How do you grip a surface where small residues leave backbone exposed and the hydrophobic patches are bordered by arginines? That is the problem this site on a DUF4440 domain-containing protein poses for an antibody Fv. All structures and binding outcomes here are computed, not measured.

Target: MDITAEHEVHHLHDKLQAWFRADVGADALDDLMAHFCADFSMVGIAGRRLDRNAVQALFAGGHGARPGLQISIEAVQAVDALSPLAVLRYREGHSLDGGRPTWRESLAVLRQEQGRWRWLALHEVPMA

Starting Fv: VH: QVQLQESGAGLVKPSETLSLTCGVAGGSISGAFWSWIRQPPGKGLEWIGEIDARGIPAYNPSLKSRVTISVDTSKSQFSLKLSSVTAADTAVYYCARRSFDLDTYERDFYWGQGTLVTVSS VL: DIQMTQSPSILSASVGDRVTITCRASQSINRILAWYQQKPGKAPTLVIYDASNLHSGVPSRFSGTESGTEFTLTISSLQPDDFATYYCQQLYSSPLTFGQGTKLEIK

Here is the predicted structure of the unmutated complex.
Amino acid sequence: MDITAEHEVHHLHDKLQAWFRADVGADALDDLMAHFCADFSMVGIAGRRLDRNAVQALFAGGHGARPGLQISIEAVQAVDALSPLAVLRYREGHSLDGGRPTWRESLAVLRQEQGRWRWLALHEVPMA
Amino acid sequence: QVQLQESGAGLVKPSETLSLTCGVAGGSISGAFWSWIRQPPGKGLEWIGEIDARGIPAYNPSLKSRVTISVDTSKSQFSLKLSSVTAADTAVYYCARRSFDLDTYERDFYWGQGTLVTVSS
Amino acid sequence: DIQMTQSPSILSASVGDRVTITCRASQSINRILAWYQQKPGKAPTLVIYDASNLHSGVPSRFSGTESGTEFTLTISSLQPDDFATYYCQQLYSSPLTFGQGTKLEIK
Repeated sequence: MDITAEHEVHHLHDKLQAWFRADVGADALDDLMAHFCADFSMVGIAGRRLDRNAVQALFAGGHGARPGLQISIEAVQAVDALSPLAVLRYREGHSLDGGRPTWRESLAVLRQEQGRWRWLALHEVPMA
Repeated sequence: QVQLQESGAGLVKPSETLSLTCGVAGGSISGAFWSWIRQPPGKGLEWIGEIDARGIPAYNPSLKSRVTISVDTSKSQFSLKLSSVTAADTAVYYCARRSFDLDTYERDFYWGQGTLVTVSS
Repeated sequence: DIQMTQSPSILSASVGDRVTITCRASQSINRILAWYQQKPGKAPTLVIYDASNLHSGVPSRFSGTESGTEFTLTISSLQPDDFATYYCQQLYSSPLTFGQGTKLEIK
């Protein structure tokens, strides 16, 4: 079954929501990390650069940290998509227990590896 | 700015239950991990346990049979009960807050000032 | 349980010295390690989180590094305020164990 890069954006964030809510056990960390390229890096909304190991530490320490978390992904748009790469923009909202969401704009580079899309790079900017 | 204040009896008799409360001021009790740590006089730190943002406790196996950690969100408090105490349970007891900001990916660990509990007959 | 072995137990140094304190985990902890400073009669305060991230307000002379399961706290130029006991703690897997502590004393 072929998953598009746009579906991968939604798929990863569904898993992140379940992870931070602890809807899945801590043993799901390897499954979550399988979404990322070995050379993955990102810059979050605070300006911190994180490599794959730093992201793994972030997730491991955050399991169950937000039981009421809701992640909303909106406006997924391919900037360019030429196999094996896809460059996408999207908006990501975080809300807790149905409260007022905080939003960020993301630019992501995904790379197709062994028949699946994996995350190579991610930059996030807060939305005013 | 969150402020933590331990309170409870400073003297407990052997075989009785040590009971402490940590009051949380200047912030919400939700969205953080709430810990109890102790330090016997002149010795190192021992993690007793914590209660997570879901309200699920985790305890040090060495103390698990005797420990209860609970939270009362209406009073902005969390508590420690340690049953069947002996002189070995004499220590300074700290409550602590550790938080994780999902938006900035920053962590903050803040400790109360600690309270000495002496177990003596 | 993950054991945290901290060394040395006591370290004597002078103002201006570069000092290092080591903490070794008995297994991988995915960099989820904190360093604390504790002065006599006071609660510990956070210095470093996630092995290498300087906590807000901590002077830049403090740094943390790791190699595998070995973690190092470095003070590049020791100041009078830095004489204290230092603890590491792994926050990866319950129980969230501490190292034994390193007392940093003035020479």

Binder residues carry HC (heavy chain) or LC (light chain), and unprefixed residues are the target's. Numbering is sequential along each chain.

At the start, CDR-H3 reaches Phe20, Met42, Leu50, Leu58 and Leu69 through HC Phe100, HC Leu102 and HC Tyr105, while HC Asp103 pairs with Arg104. CDR-H1 and CDR-H2 meet the loop from Ala65 to Pro67, and CDR-L1 lies against the helix carrying Ala57 and Ala60.

## Candidate 1: LC I32V

In CDR-L1, the I32V change increases predicted affinity. LC Ile32 touches Ala57 and Ala60, whereas valine keeps only Ala57. Elsewhere, HC Arg107 gains a hydrogen bond to the Gly61 backbone and HC Asp103 loses one to His94. A shorter side chain may let the Fv settle differently against the helix, though the contacts don't clearly explain the gain. This becomes the current lead.

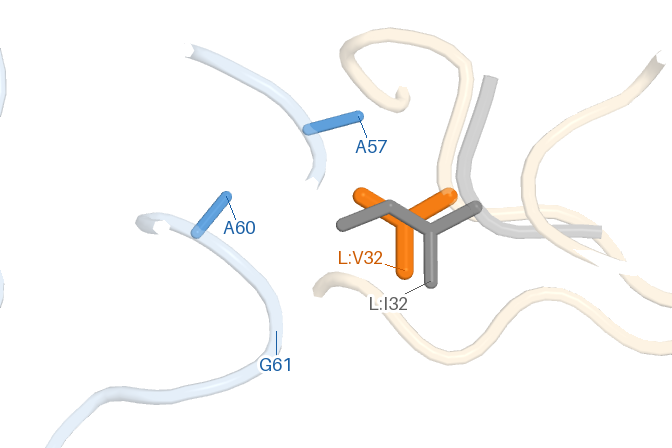
LC I32V beside Ala57, Ala60 and Gly61, with the old side chain gray, the new one orange and target residues blue. Here and below, any dashes link polar atoms that lie close in one sampled model; a bond that most other predictions lack is treated as absent in the text.

## Candidate 2: HC D103F and Y105A

This CDR-H3 mutant is predicted to bind far less avidly than the current lead. In the lead, HC Asp103 touches Ile45 and forms the Arg104 salt bridge, while HC Tyr105 covers Met42, Leu50 and Leu58 and hydrogen-bonds to Glu124. The mutant cannot be placed reliably. Losing the charge, the hydrophobic cover or both could be responsible.

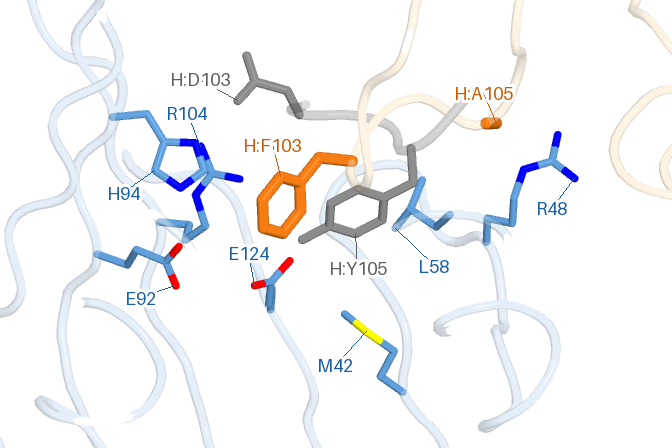
HC D103F and Y105A overlaid on the lead's pose, near Met42, Leu58, Arg104 and Glu124.

## Candidate 3: HC Y105D and R107S

For this CDR-H3 pair, the computed binding verdict is strongly unfavorable. No dependable pose emerges, so any explanation rests on the old contacts. Aspartate would bring charge to the nonpolar patch under HC Tyr105, and serine is probably too short to reproduce the hydrogen bonds from HC Arg107 to the backbone of Ala57, Leu58 and Gly61. Both mutations are dropped.

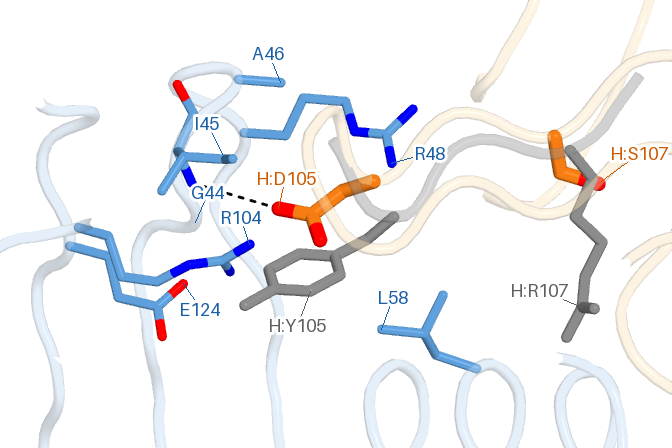
HC Y105D and R107S, shown with Arg48, Leu58, Arg104 and Glu124.

## Candidate 4: HC R107F

The R107F change leaves predicted affinity about where it was. Arginine's hydrogen bonds to the helix backbone give way to a ring resting on Leu58, Gly61 and Gly62. Glycines leave room for a flat side chain to approach, so packing plausibly compensates for the lost bonds. The current lead keeps arginine.

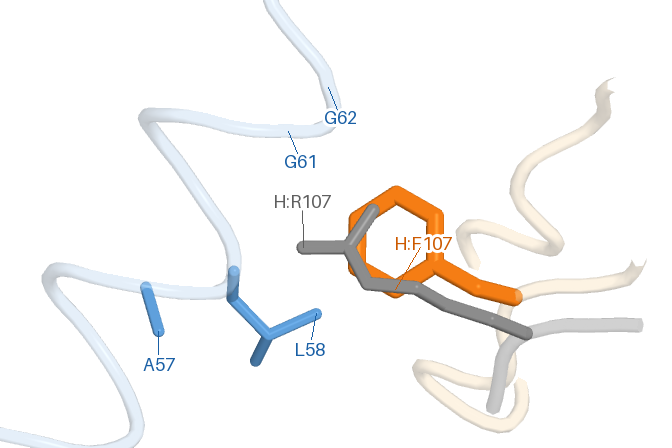
HC R107F alongside Ala57, Leu58, Gly61 and Gly62.

## Candidate 5: HC A53P and F100L

The double mutant is expected to bind more avidly than the current lead. In CDR-H2, proline retains alanine's contact with Pro67 and adds Ala65. In CDR-H3, leucine gives up Phe20 but holds Leu58 and the backbone hydrogen bond to Arg66, while nearby HC Leu102 trades His94 for Arg66. Proline may stiffen its loop and leucine may fit more easily, but their effects can't be separated. Both carry forward.

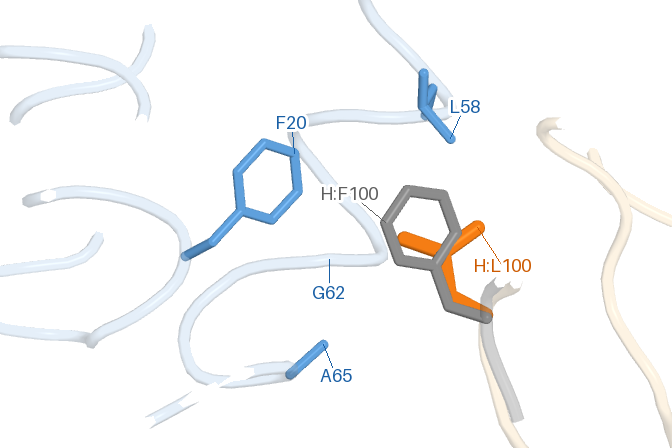
HC F100L with Phe20, Leu58, Gly62 and Ala65.

## Candidate 6: HC Y105L

Looking at Y105L, the predicted binding verdict is neutral. Leucine preserves the packing against Met42, Leu50 and Leu58, plus the backbone hydrogen bond to Arg48. It loses tyrosine's Gly44 contact and Glu124 hydrogen bond, which suggests that covering the hydrophobic patch matters more than the ring or hydroxyl. The current lead is unchanged.

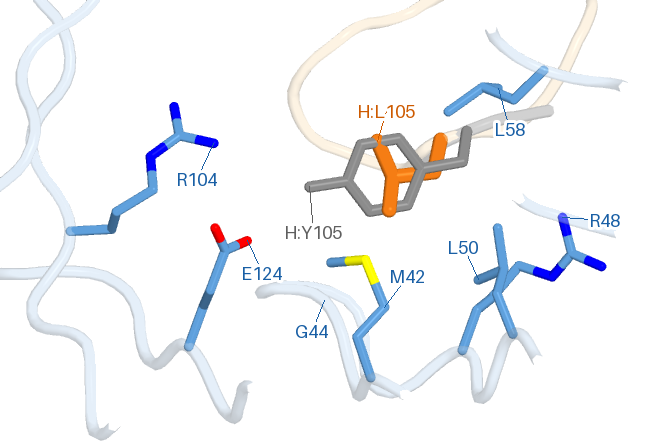
HC Y105L among Met42, Arg48, Leu50, Leu58 and Glu124.

## Candidate 7: HC L100S and D103Q

Together, these CDR-H3 changes sharply decrease modelled affinity. Serine keeps the backbone bond to Arg66 but no longer reaches Leu58. Glutamine still touches Ile45 and picks up a hydrogen bond to Thr102, but the Arg104 salt bridge is gone. HC Arg107 also loses its bond to Gly61. The new polar contact apparently cannot offset these combined losses, and neither mutation is kept.

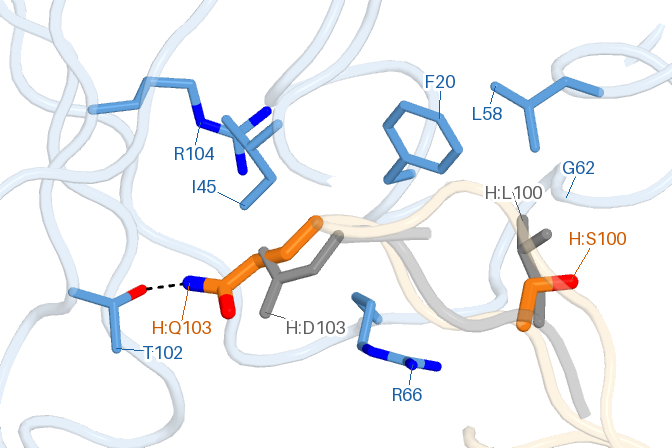
HC L100S and D103Q with Ile45, Leu58, Arg66, Thr102 and Arg104.

## Candidate 8: HC L100E and Y105R

This mutant is predicted to bind much more weakly than the current lead. HC Leu100 and HC Tyr105 both lean on Leu58, with the tyrosine also covering Met42 and Leu50. The mutant's pose is too uncertain to read, but burying charges on this nonpolar surface would likely carry a steep desolvation cost. The lead stands.

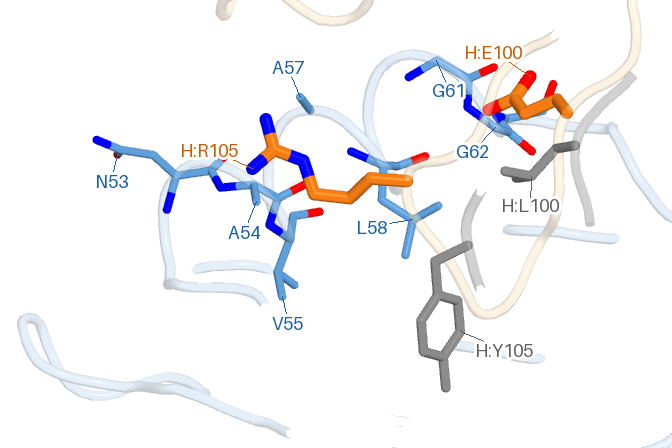
HC L100E and Y105R superimposed on the lead's pose, near Ala54, Ala57, Leu58 and Gly62.

## Candidate 9: HC G31A and F33L

For these CDR-H1 mutations, the computed verdict is unfavorable. Alanine keeps glycine's backbone bond to Arg66, and leucine touches Ala65 as phenylalanine does. The differences lie elsewhere: HC Pro53 leaves Ala65, HC Arg54 leaves Ala22 and LC Arg31 leaves Asn53. HC Arg54 and HC Arg98 gain hydrogen bonds to the backbone of Arg21 and Gly61, respectively. The pair may shift the Fv at the expense of packing, and it is discarded.

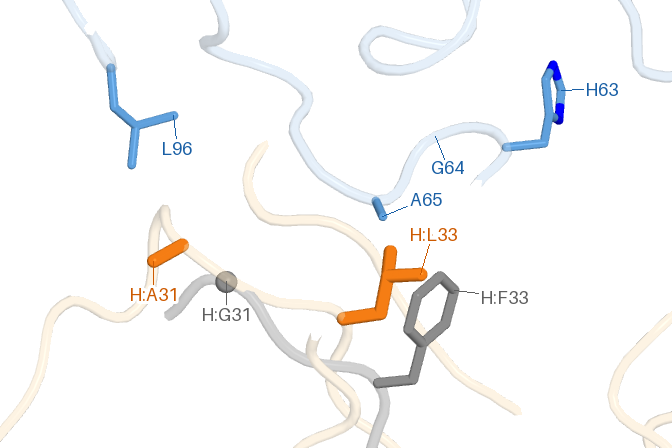
HC G31A and F33L near His63, Gly64, Ala65 and Leu96.

## Candidate 10: LC N30D and V32G

Within CDR-L1, these changes greatly decrease predicted affinity. In the current lead, LC Asn30 hydrogen-bonds to Gln56 and touches Ala60, while LC Val32 now rests on Ala60 and Gly61. The mutant has no trustworthy placement. Glycine removes a packing side chain and may loosen the loop, and aspartate could be repelled by the target's Asp30. Neither goes forward.

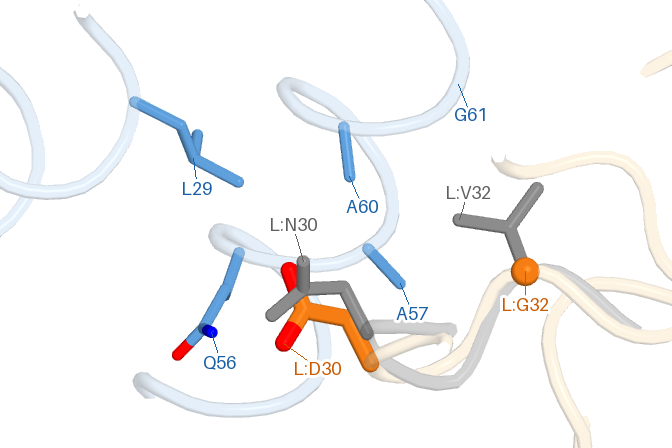
LC N30D and V32G overlaid on the lead's pose, with Leu29, Gln56, Ala60 and Gly61.

## Candidate 11: HC R54K and D101T

The mutant is expected to bind far less avidly than the current lead. HC Arg54 in CDR-H2 lies against Ala22 and Pro67, whereas HC Asp101 in CDR-H3 only grazes Arg66. Those contacts don't explain so large a drop, and there is no reliable new pose. Lysine lacks arginine's flat guanidinium, and the aspartate might support loop shape or charge complementarity. Both original residues stay.

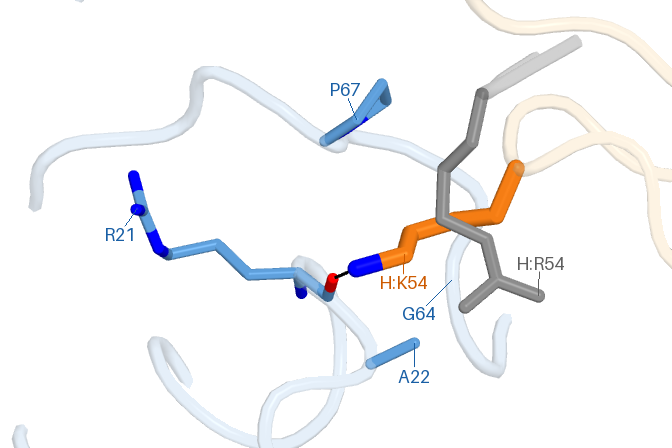
HC R54K beside Arg21, Ala22, Gly64 and Pro67.

## Candidate 12: HC R107F and LC N30Y

Here the predicted binding verdict is favorable. LC Tyr30 replaces asparagine's hydrogen bond to Gln56 with packing, keeps Ala60 and extends to Leu29. HC Phe107 rests on Gly61 without arginine's bonds to the target backbone. Meanwhile, HC Leu100 gains Ala65 and LC Tyr49 loses a hydrogen bond to Arg48. Since HC R107F alone is neutral in an earlier background, tyrosine's longer reach is the likelier cause, though the two may cooperate. Both join the current lead.

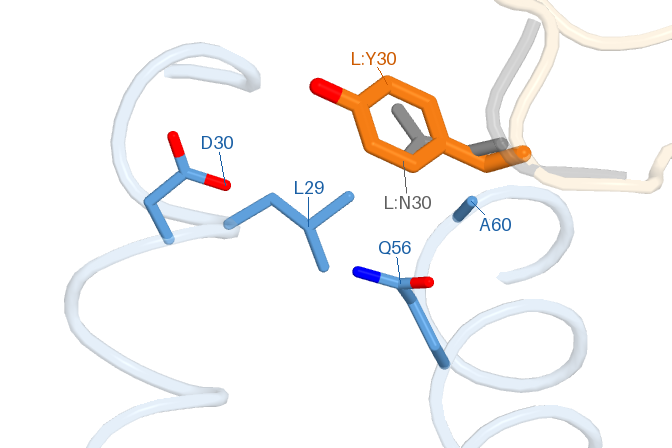
LC N30Y with target Leu29, Asp30, Gln56 and Ala60.

## Candidate 13: HC F33Y and Y105L

These changes increase predicted affinity. HC Tyr33 sits on Ala65 just as phenylalanine does. HC Leu105 retains Met42, Leu50, Leu58 and the backbone bond to Arg48, shedding the Gly44 contact and hydrogen bonds to Arg104 and Glu124. The earlier neutral result for HC Y105L points toward HC F33Y, but the background differs and no new contact explains the gain. Both are kept.

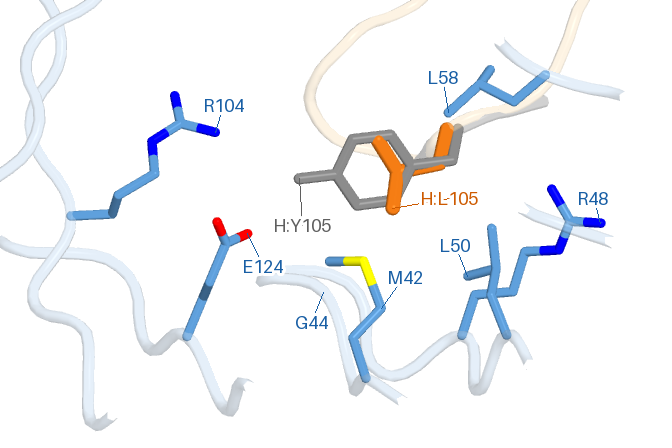
HC Y105L with Met42, Leu50, Leu58, Arg104 and Glu124.

## Candidate 14: HC Y33D

The Y33D mutant is predicted to bind less avidly than the current lead. Tyrosine's contact with Ala65 disappears, and aspartate finds no lasting partner. HC Arg98 gains a bond to the Gly61 backbone and HC Phe107 reaches Leu58, apparently without making up the loss. A short, charged side chain seems a poor match for the alanine's methyl group, so tyrosine stays.

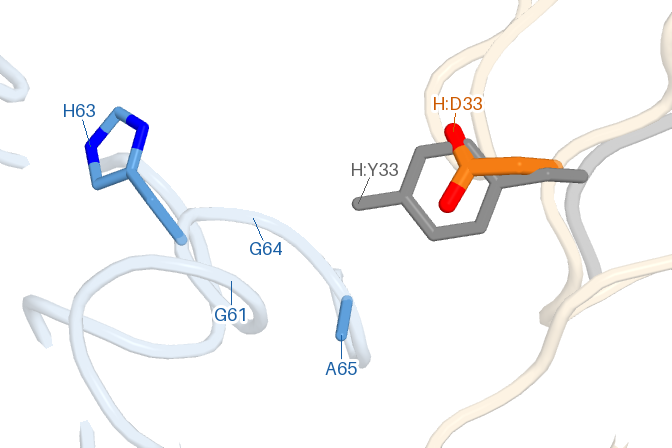
HC Y33D near Gly61, His63, Gly64 and Ala65.

## What this target wants

Candidate 13 is the best design overall, with far better predicted binding than the start. It carries HC F33Y, A53P, F100L, Y105L and R107F, plus LC N30Y and I32V.

Final Fv: VH: QVQLQESGAGLVKPSETLSLTCGVAGGSISGAYWSWIRQPPGKGLEWIGEIDPRGIPAYNPSLKSRVTISVDTSKSQFSLKLSSVTAADTAVYYCARRSLDLDTLEFDFYWGQGTLVTVSS VL: DIQMTQSPSILSASVGDRVTITCRASQSIYRVLAWYQQKPGKAPTLVIYDASNLHSGVPSRFSGTESGTEFTLTISSLQPDDFATYYCQQLYSSPLTFGQGTKLEIK

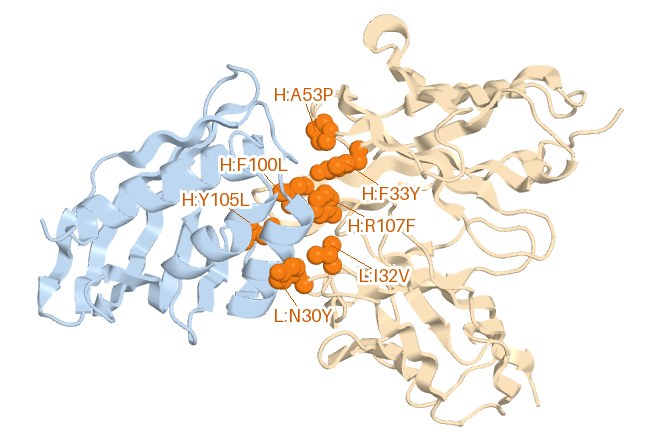
The final complex, with the target pale blue, the binder pale orange and side chains that differ from the start as orange spheres.

The predictions favor a hydrophobic CDR-H3 core: leucines at HC 100 and HC 102 around Phe20, and leucine or tyrosine at HC 105 over Met42, Leu50 and Leu58. Beside it, every lead keeps HC Asp103 paired with Arg104, although that residue is never mutated alone.

Around the core, they favor close packing on small target residues. That means an aromatic at HC 33 and proline at HC 53 against Ala65, with tyrosine at LC 30 and valine at LC 32 along the helix. HC 107 accepts arginine or phenylalanine over Gly61, and side-chain hydrogen bonds there and at HC 105 appear dispensable.

The predictions disfavor aspartate at HC 33. With the caveat that the remaining evidence comes from paired mutations, they also argue against charged or very small residues at HC 100 and HC 105, removing the charge at HC 103, combining LC N30D with V32G, or replacing HC Arg54 and HC Asp101 together.